A phenylalanine on one strand of large ribosomal subunit protein bL21, from the PVC group, offered a broad aromatic face to an approaching helix. Around it, the site combined other hydrophobic side chains with arginines and ran on into a loop. The binder was a helical miniprotein of 70 residues.

Target sequence: METYAIVTAGGRQFRVTTGMVLDVDRLAEKPGKKVTLGPVLAGRGKGGFEVGRPELKGAKVMAEVVGPVRGKKVISYKFKRRKGYHRKIGHRQDLTRLKITEIKLNGA

Starting binder: EEENEESLREIKQDLMEALKTAKSELKAAGKNGKFIKMIDKLERMLKSADSEEQVLAIVAAAPKLQAMME

A model of the two together, with the target as the first chain:
């Protein structure tokens, strides 16, 4: 059985599975806190693949905050444009590392 | 990365199946034309997508189609 969800986190969409670790745009929660990601846009569960309208209202993706991460500058490494910080070389994207603890899809 | 491509294929397969099912339901309900053209557009975008980011953006667009089917 392959369960996954497509969830919006920090303005981006992620495909996630239980136990997966991902880095999202900064969240306010502290390490060790449990958070619910959302909205969930789509997912594959016991009943098959579902797509939300615009979101799966009964679906939840829960994660635990692992901690802050100064991540890759995947968005801000575009050579055409850099974010306006004090020093361009020192620019970093603040990310929060999450571990997906549970995906619930069958509550639409 | 090879594992990203495997995940991409799985998501694309799931989305293609969902779009085919939605198209079949629209035809069975007697709704067509506008909604069928939108599903065809989404299928084309999905086929041409070559990154997970592109596929996920298509997912974000699909809810508008589903809401219109109500």
């Amino acid at each position: 059985m392959e369960t996954y969800a497509i969830v919006t986190a920090g303005g981006r969409q992620f495909r996630v599975t239980t136990g997966m670790v991902l880095d999202v745009d900064r969240l306010a929660e502290k390490p060790g806190k449990k958070v619910t990601l959302g909205p969930v846009l789509a997912g594959r569960g016991k009943g098959g693949f579902e797509v939300g309208r615009p979101e799966l209202k009964g679906a939840k993706v829960m994660a635990e905050v692992v901690g802050p991460v100064r991540g890759k500058k995947v968005i801000s490494y575009k050579f055409k444009r850099r974010k306006g910080y004090h020093r361009k070389i020192g620019h970093r994207q603040d990310l929060t590392r999450l571990k997906i603890t549970e995906i619930k899809l069958n509550g639409a | 990365e090879e594992e990203n491509e495997e995940s991409l294929r799985e998501i694309k397969q799931d989305l293609m199946e969902a779009l085919k099912t939605a198209k079949s339901e629209l035809k069975a309900a007697g709704k067509n034309g506008k909604f069928i053209k939108m599903i065809d557009k989404l299928e084309r975008m999905l086929k041409s997508a070559d990154s997970e980011e592109q596929v996920l953006a298509i997912v974000a667009a699909a809810p508008k189609l589903q809401a219109m089917m109500e």

All structures and binding effects described here were computed, not measured, and may be mistaken.

That phenylalanine, target F49, lay against D14, L15 and A18 of the binder's first helix. The binder's third helix ran from target R15, past I6, to the loop of G52, R53 and P54. Each mutant was made from the best design so far, called the reference, and compared with it.

## Mutant 1: S7Q, E52Y

Together, S7Q and E52Y seemed to hurt predicted binding. Binder S7, in the first helix, had hydrogen-bonded to target R15, while binder E52, in the third, had formed a salt bridge with it. The mutant could not be placed reliably on the target, so disruption around that arginine was only a plausible cause.

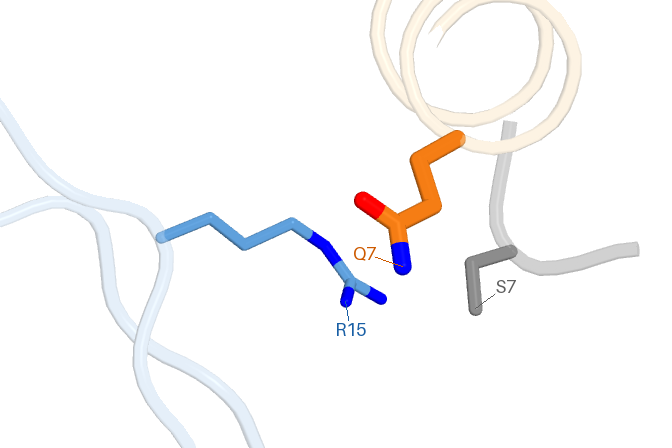
S7Q beside target R15, with the old side chain in gray, the new one in orange and the target in blue. In every panel, a dashed line is a polar contact in that particular model; the text counts only contacts that most of the models share.

## Mutant 2: L15F

L15F left the modelled hold neither appreciably tighter nor looser. The leucine had rested on target F49; the phenylalanine also reached target V51, while binder V59 lost contact with target L41. The larger side chain apparently redistributed the packing without improving it, and leucine stayed.

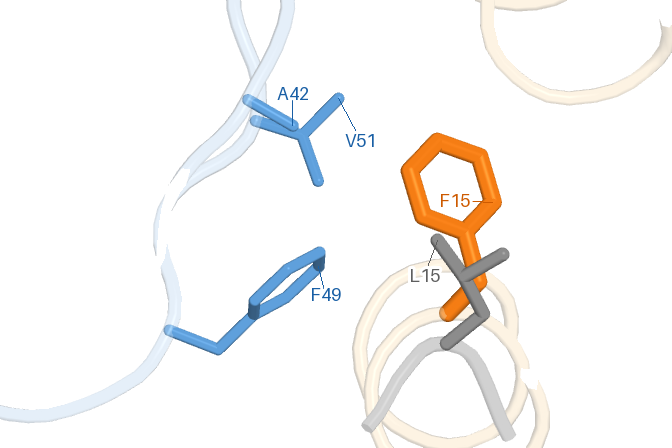
L15F with target A42, F49 and V51.

## Mutant 3: P63A

With P63A, predicted affinity went up. In the third helix, alanine kept the proline's contact with target P54 but not with G52. Binder Q66 gained hydrogen bonds to the backbone of target V51 and G52, and binder E10 paired with target R44, although binder V59 left target L41. Proline lacks the amide hydrogen that a regular helix uses, so its removal may have let the helix settle against the loop. This mutant became the reference.

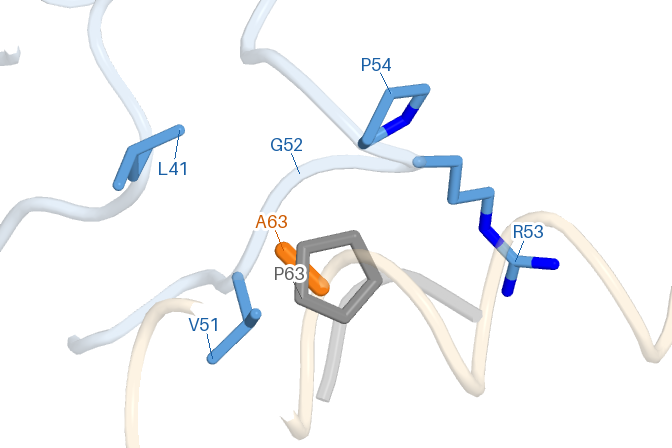
P63A with target V51, G52, R53 and P54.

## Mutant 4: L15Y, E52D

Against the new reference, the computed outcome for L15Y with E52D was a loss. The tyrosine extended the leucine's packing from target F49 to A42 and V51, while the shorter aspartate gave up a marginal contact with target R15. The newly acquired polar bonds of binder E10 and Q66 disappeared, which may have outweighed the added packing.

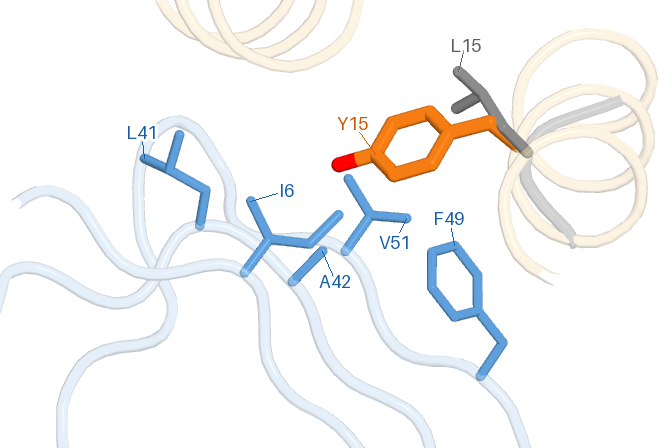
L15Y among target A42, F49 and V51.

## Mutant 5: I11R, A60N

I11R with A60N brought a large loss in predicted engagement. Binder I11 had lain against target Y4 and R15, and binder A60 had grazed target Q13 and L41. No dependable bound arrangement emerged. An arginine beside target R15 could have been repelled, but its effect could not be separated from the asparagine's.

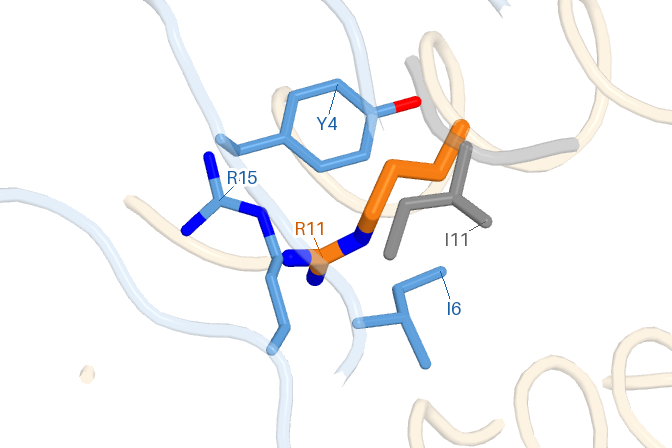
I11R laid onto the earlier design's pose, near target Y4, I6 and R15.

## Mutant 6: D14E, E52K, A67Q

D14E, E52K and A67Q together appeared to weaken modelled binding. Glutamate preserved the aspartate's hydrogen bond to target Y4, salt bridge with R44 and contact with F49. Glutamine, like the alanine before it, lay on target R53 and P54, and lysine lost only a faint contact with target R15. These small differences did not explain the decline.

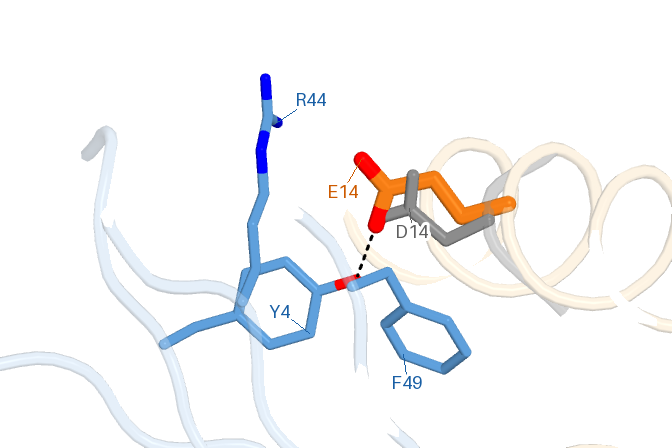
D14E with target Y4, R44 and F49.

## Mutant 7: I11M, Q66F

I11M with Q66F tightened the predicted hold. The flexible methionine retained the isoleucine's contacts with target Y4 and R15 and also reached I6. In the third helix, phenylalanine gave up the glutamine's hydrogen bonds to the target backbone, stayed against R53 and packed against V51. Better hydrophobic coverage at either position could have accounted for the gain, and both substitutions were carried forward.

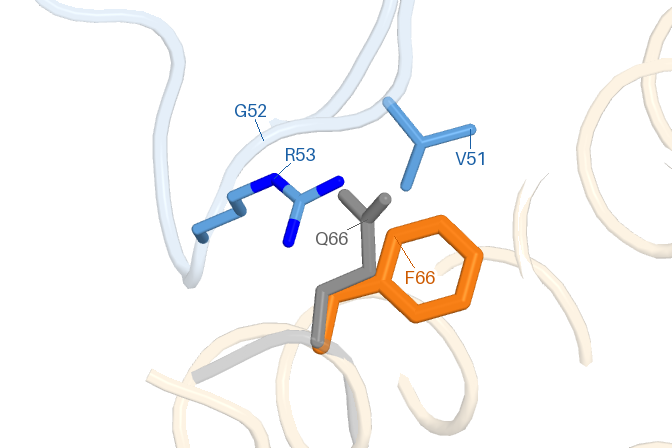
Q66F beside target V51, G52 and R53.

## Mutant 8: T21R

Predicted affinity stayed essentially flat with T21R. The threonine, in the first helix, had made no lasting contact, whereas arginine was long enough to hydrogen-bond to the backbone of target F49. Such a bond may do little more than replace one to water. The reference was unchanged.

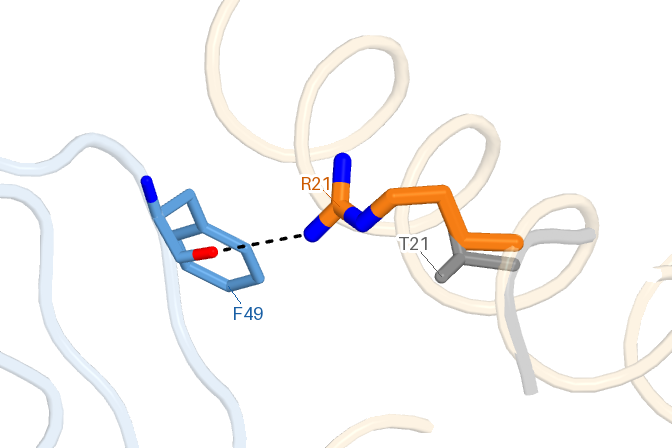
T21R beside target F49.

## Mutant 9: M11V, D14F, A63E

Relative to the reference, M11V, D14F and A63E gave a large loss in computed binding. The original residues had engaged, respectively, target Y4, I6 and R15; Y4, R44 and F49; and P54. The mutant's position on the target was uncertain. Valine has less reach than methionine, phenylalanine cannot form the aspartate's polar bonds, and glutamate brings charge to a nonpolar contact, so any of them might have contributed.

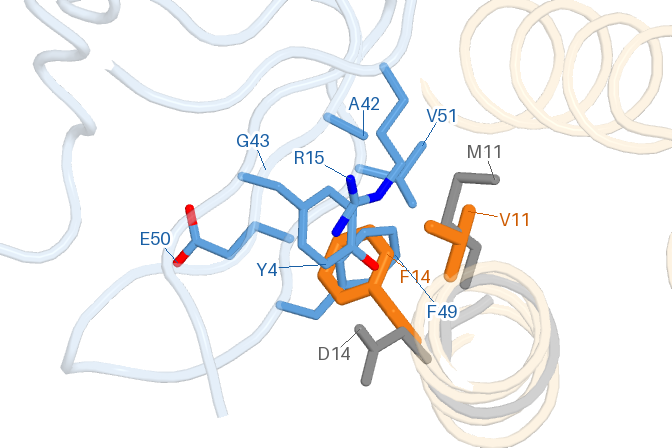
D14F and M11V laid onto the earlier design's pose, near target Y4, R15 and F49.

## Mutant 10: T21R, E70Q

T21R with E70Q improved predicted engagement. The arginine again bonded to the backbone of target F49. At the binder's C-terminus, glutamine exchanged a salt bridge with target R53 for a hydrogen bond to its backbone, while still lying against it. Because T21R alone had made little difference, the gain pointed to E70Q, by itself or in concert with the arginine. Both entered the reference.

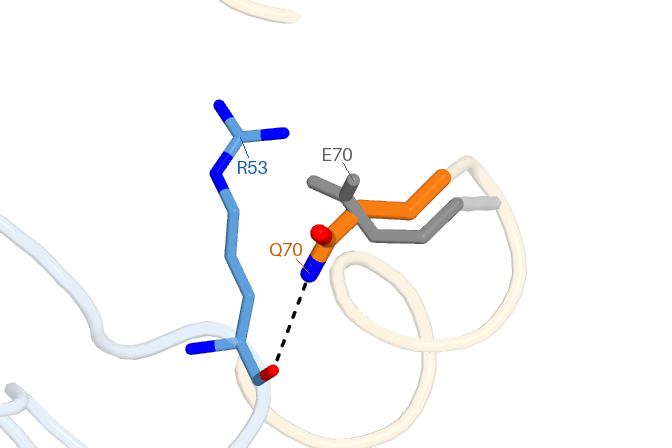
E70Q beside target R53.

## Mutant 11: D14Q, A62M

D14Q with A62M seemed to impair binding in the model. Glutamine stayed on target F49 but lost the aspartate's bonds to Y4 and R44, and binder M11 and A18 parted from target Y4 and F49, respectively. Binder E10 took up contacts with target Y4 and R44, and binder M62 firmed up a slight contact with target V51. These additions apparently did not make up for the disturbed aspartate site.

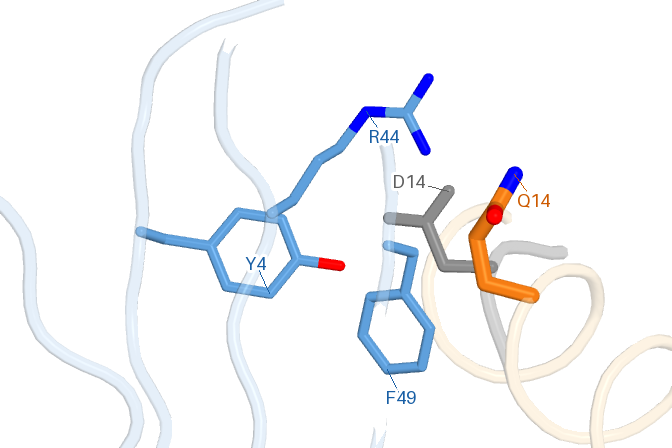
D14Q with target Y4, R44 and F49.

## Mutant 12: M11D, F66Y

M11D with F66Y loosened the expected hold. Aspartate formed a salt bridge with target R15, as did binder E52, but the methionine's packing against target Y4 was gone. Tyrosine touched target V51 and R53 just as phenylalanine had. The contacts suggested that ion pairs were a poor exchange for nonpolar packing, though a cost from the tyrosine could not be excluded.

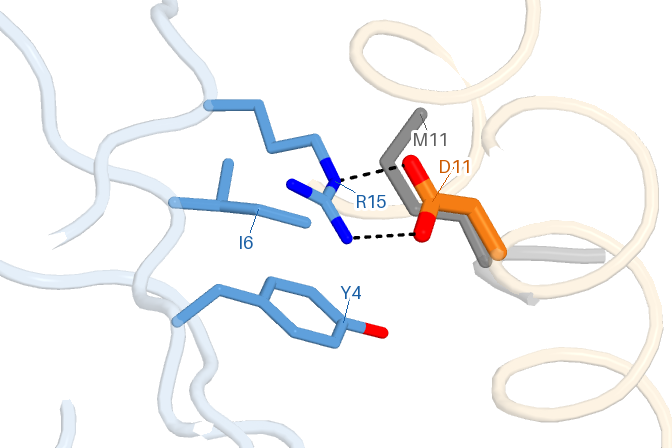
M11D with target Y4, I6 and R15.

## Mutant 13: S7A

With S7A, computed affinity remained about level. In this reference the serine simply rested against target R15, and alanine did the same. The hydroxyl therefore seemed dispensable, but the substitution was not adopted.

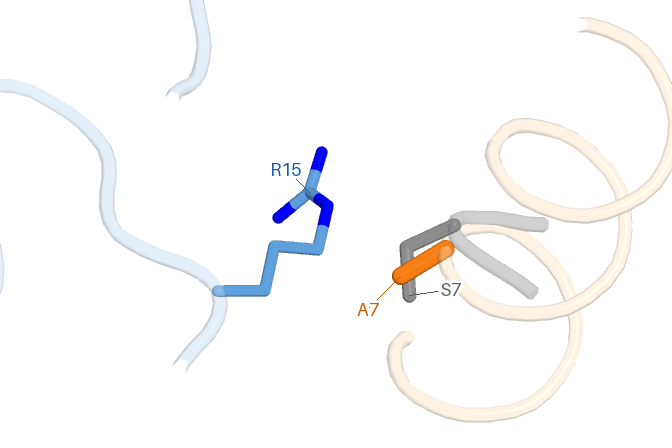
S7A beside target R15.

## Mutant 14: E10R

Compared with the reference, E10R was a wash for predicted binding. The glutamate, by now paired with target R15, gave way to an arginine that paired with target E2. Having partners of either sign within reach probably let this first-helix position tolerate charge reversal. Glutamate was retained.

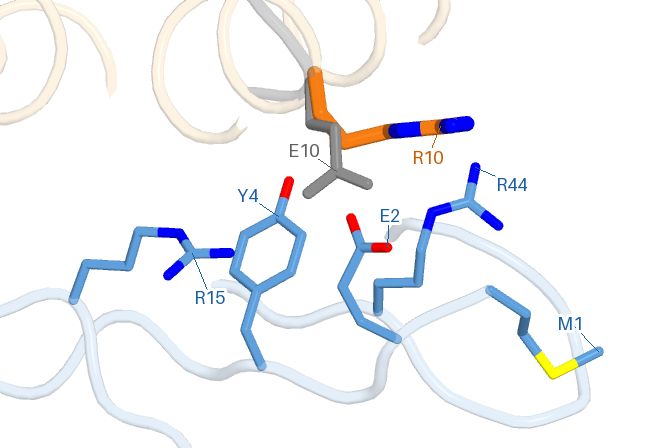
E10R with target E2, R15 and R44.

## Mutant 15: L56M, A63L

L56M with A63L caused a large loss in modelled engagement. Methionine added target R15 to the leucine's contacts with I6, Q13 and F14. The new binder L63 spread beyond target P54 to L41, V51 and G52, while binder A67 came off P54. Extra bulk may have propped the third helix away from the loop, although neither substitution was examined alone.

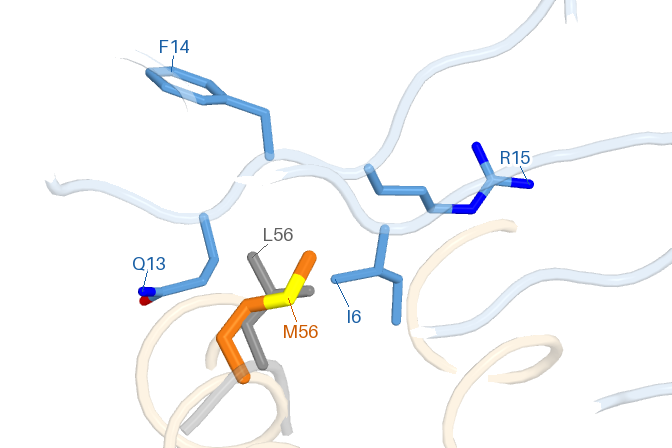
L56M among target I6, Q13, F14 and R15.

## Mutant 16: E25G, E52Q, A60V

E25G, E52Q and A60V together seemed to help predicted binding. Valine packed against target Q13, where alanine had merely brushed target L41. Binder position 25 made no steady contact before or after, and position 52 remained at the fringe of target R15. The valine offered the most visible explanation, but removing two negative charges might also have mattered. All three were kept.

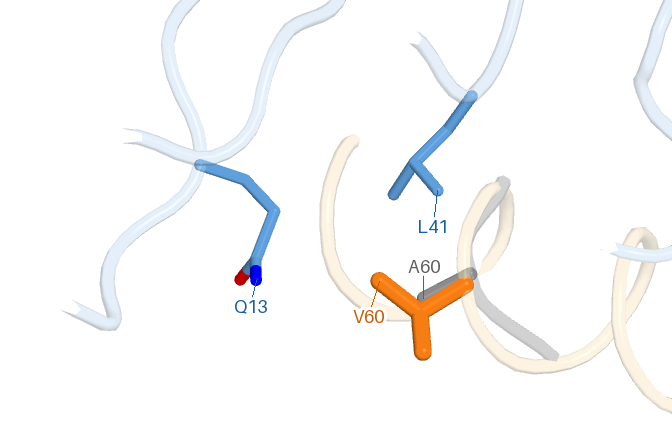
A60V with target Q13 and L41.

## Mutant 17: E10P, V60A, A62R

E10P, V60A and A62R made the computed hold far looser. Proline removed a salt bridge with target R15 and may have distorted the first helix, since binder S7 lost target R15 and binder L15 and R21 lost target F49. Alanine still touched target Q13. The new arginine packed against target V51 and bonded to the backbone of G52, but brought its positive charge close to R53.

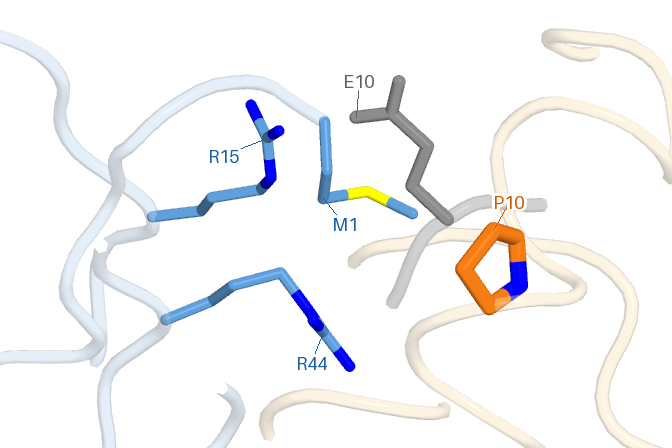
E10P with target M1, R15 and R44.

## Mutant 18: D14E, A18Q, A67I

Predicted affinity fell steeply with D14E, A18Q and A67I. Each larger residue kept its predecessor's target partners: Y4, R44 and F49 for glutamate, F49 for glutamine, and R53 and P54 for isoleucine. Glutamine even added a bond to the F49 backbone. However, binder R21 and Q70 lost their bonds to the target backbone, suggesting that bulk at close contacts had displaced neighbouring side chains.

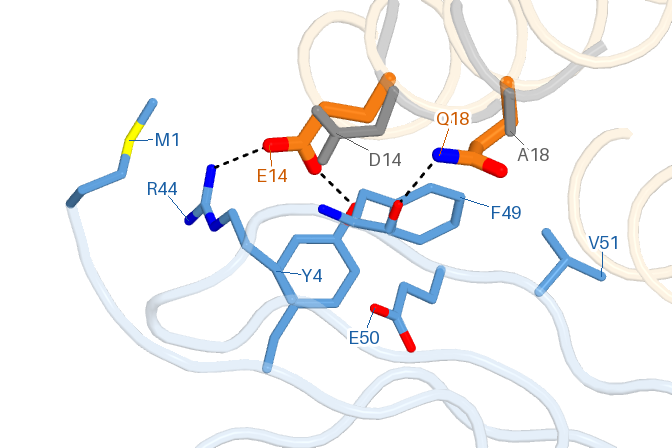
D14E and A18Q with target Y4, R44 and F49.

## Mutant 19: E1P, Q52M, V59W

Set against the reference, E1P, Q52M and V59W produced a large loss in predicted binding. Binder position 1 still made no steady contact, and methionine packed against target R15, which glutamine had only skimmed. Tryptophan extended the valine's contact from target I6 to A42, F49 and V51, while binder R21 lost its bond to F49. Crowding by the large ring was a reasonable but unproven explanation.

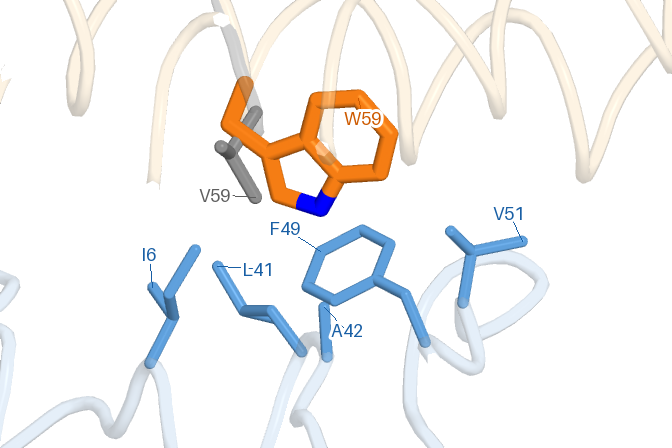
V59W among target I6, A42, F49 and V51.

## The resulting design

The best design was mutant 16, which carried I11M, T21R, E25G, E52Q, A60V, P63A, Q66F and E70Q. It was predicted to bind far better than the starting binder, and its interface was modelled with confidence.

Final binder: EEENEESLREMKQDLMEALKRAKSGLKAAGKNGKFIKMIDKLERMLKSADSQEQVLAIVVAAAKLFAMMQ

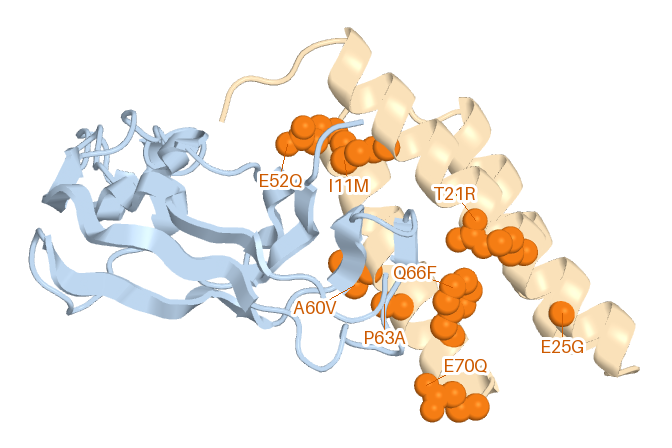
The whole final complex, with the target in pale blue, the binder in pale orange and the side chains that differ from the start as orange spheres.

On the binder's first helix, the predictions favored aspartate at position 14, linking target Y4, R44 and F49. Every mutant that replaced it fared worse, although each carried other substitutions too. They also favored a flexible nonpolar residue at binder position 11, against target Y4 and R15, with binder L15 and the small A18 covering target F49. Binder positions 7 and 10 tolerated alanine and arginine, respectively.

On the third helix, the preferred designs had medium-sized aliphatic residues at positions 56, 59 and 60, facing target I6, Q13 and F14. Around the target's loop they had alanines at binder positions 63 and 67, phenylalanine at 66 and a terminal glutamine bonded to the backbone of target R53. Of the gains, only P63A was obtained by a single substitution.

The features to avoid, inferred mostly from combined substitutions, were proline within the contacting helices, charge at binder position 11, positive charge beside target R53, and added bulk at binder positions 18, 59, 63 and 67. Larger side chains often touched more of this target without improving predicted binding, and the predictions favored a close fit that left the neighbouring contacts intact.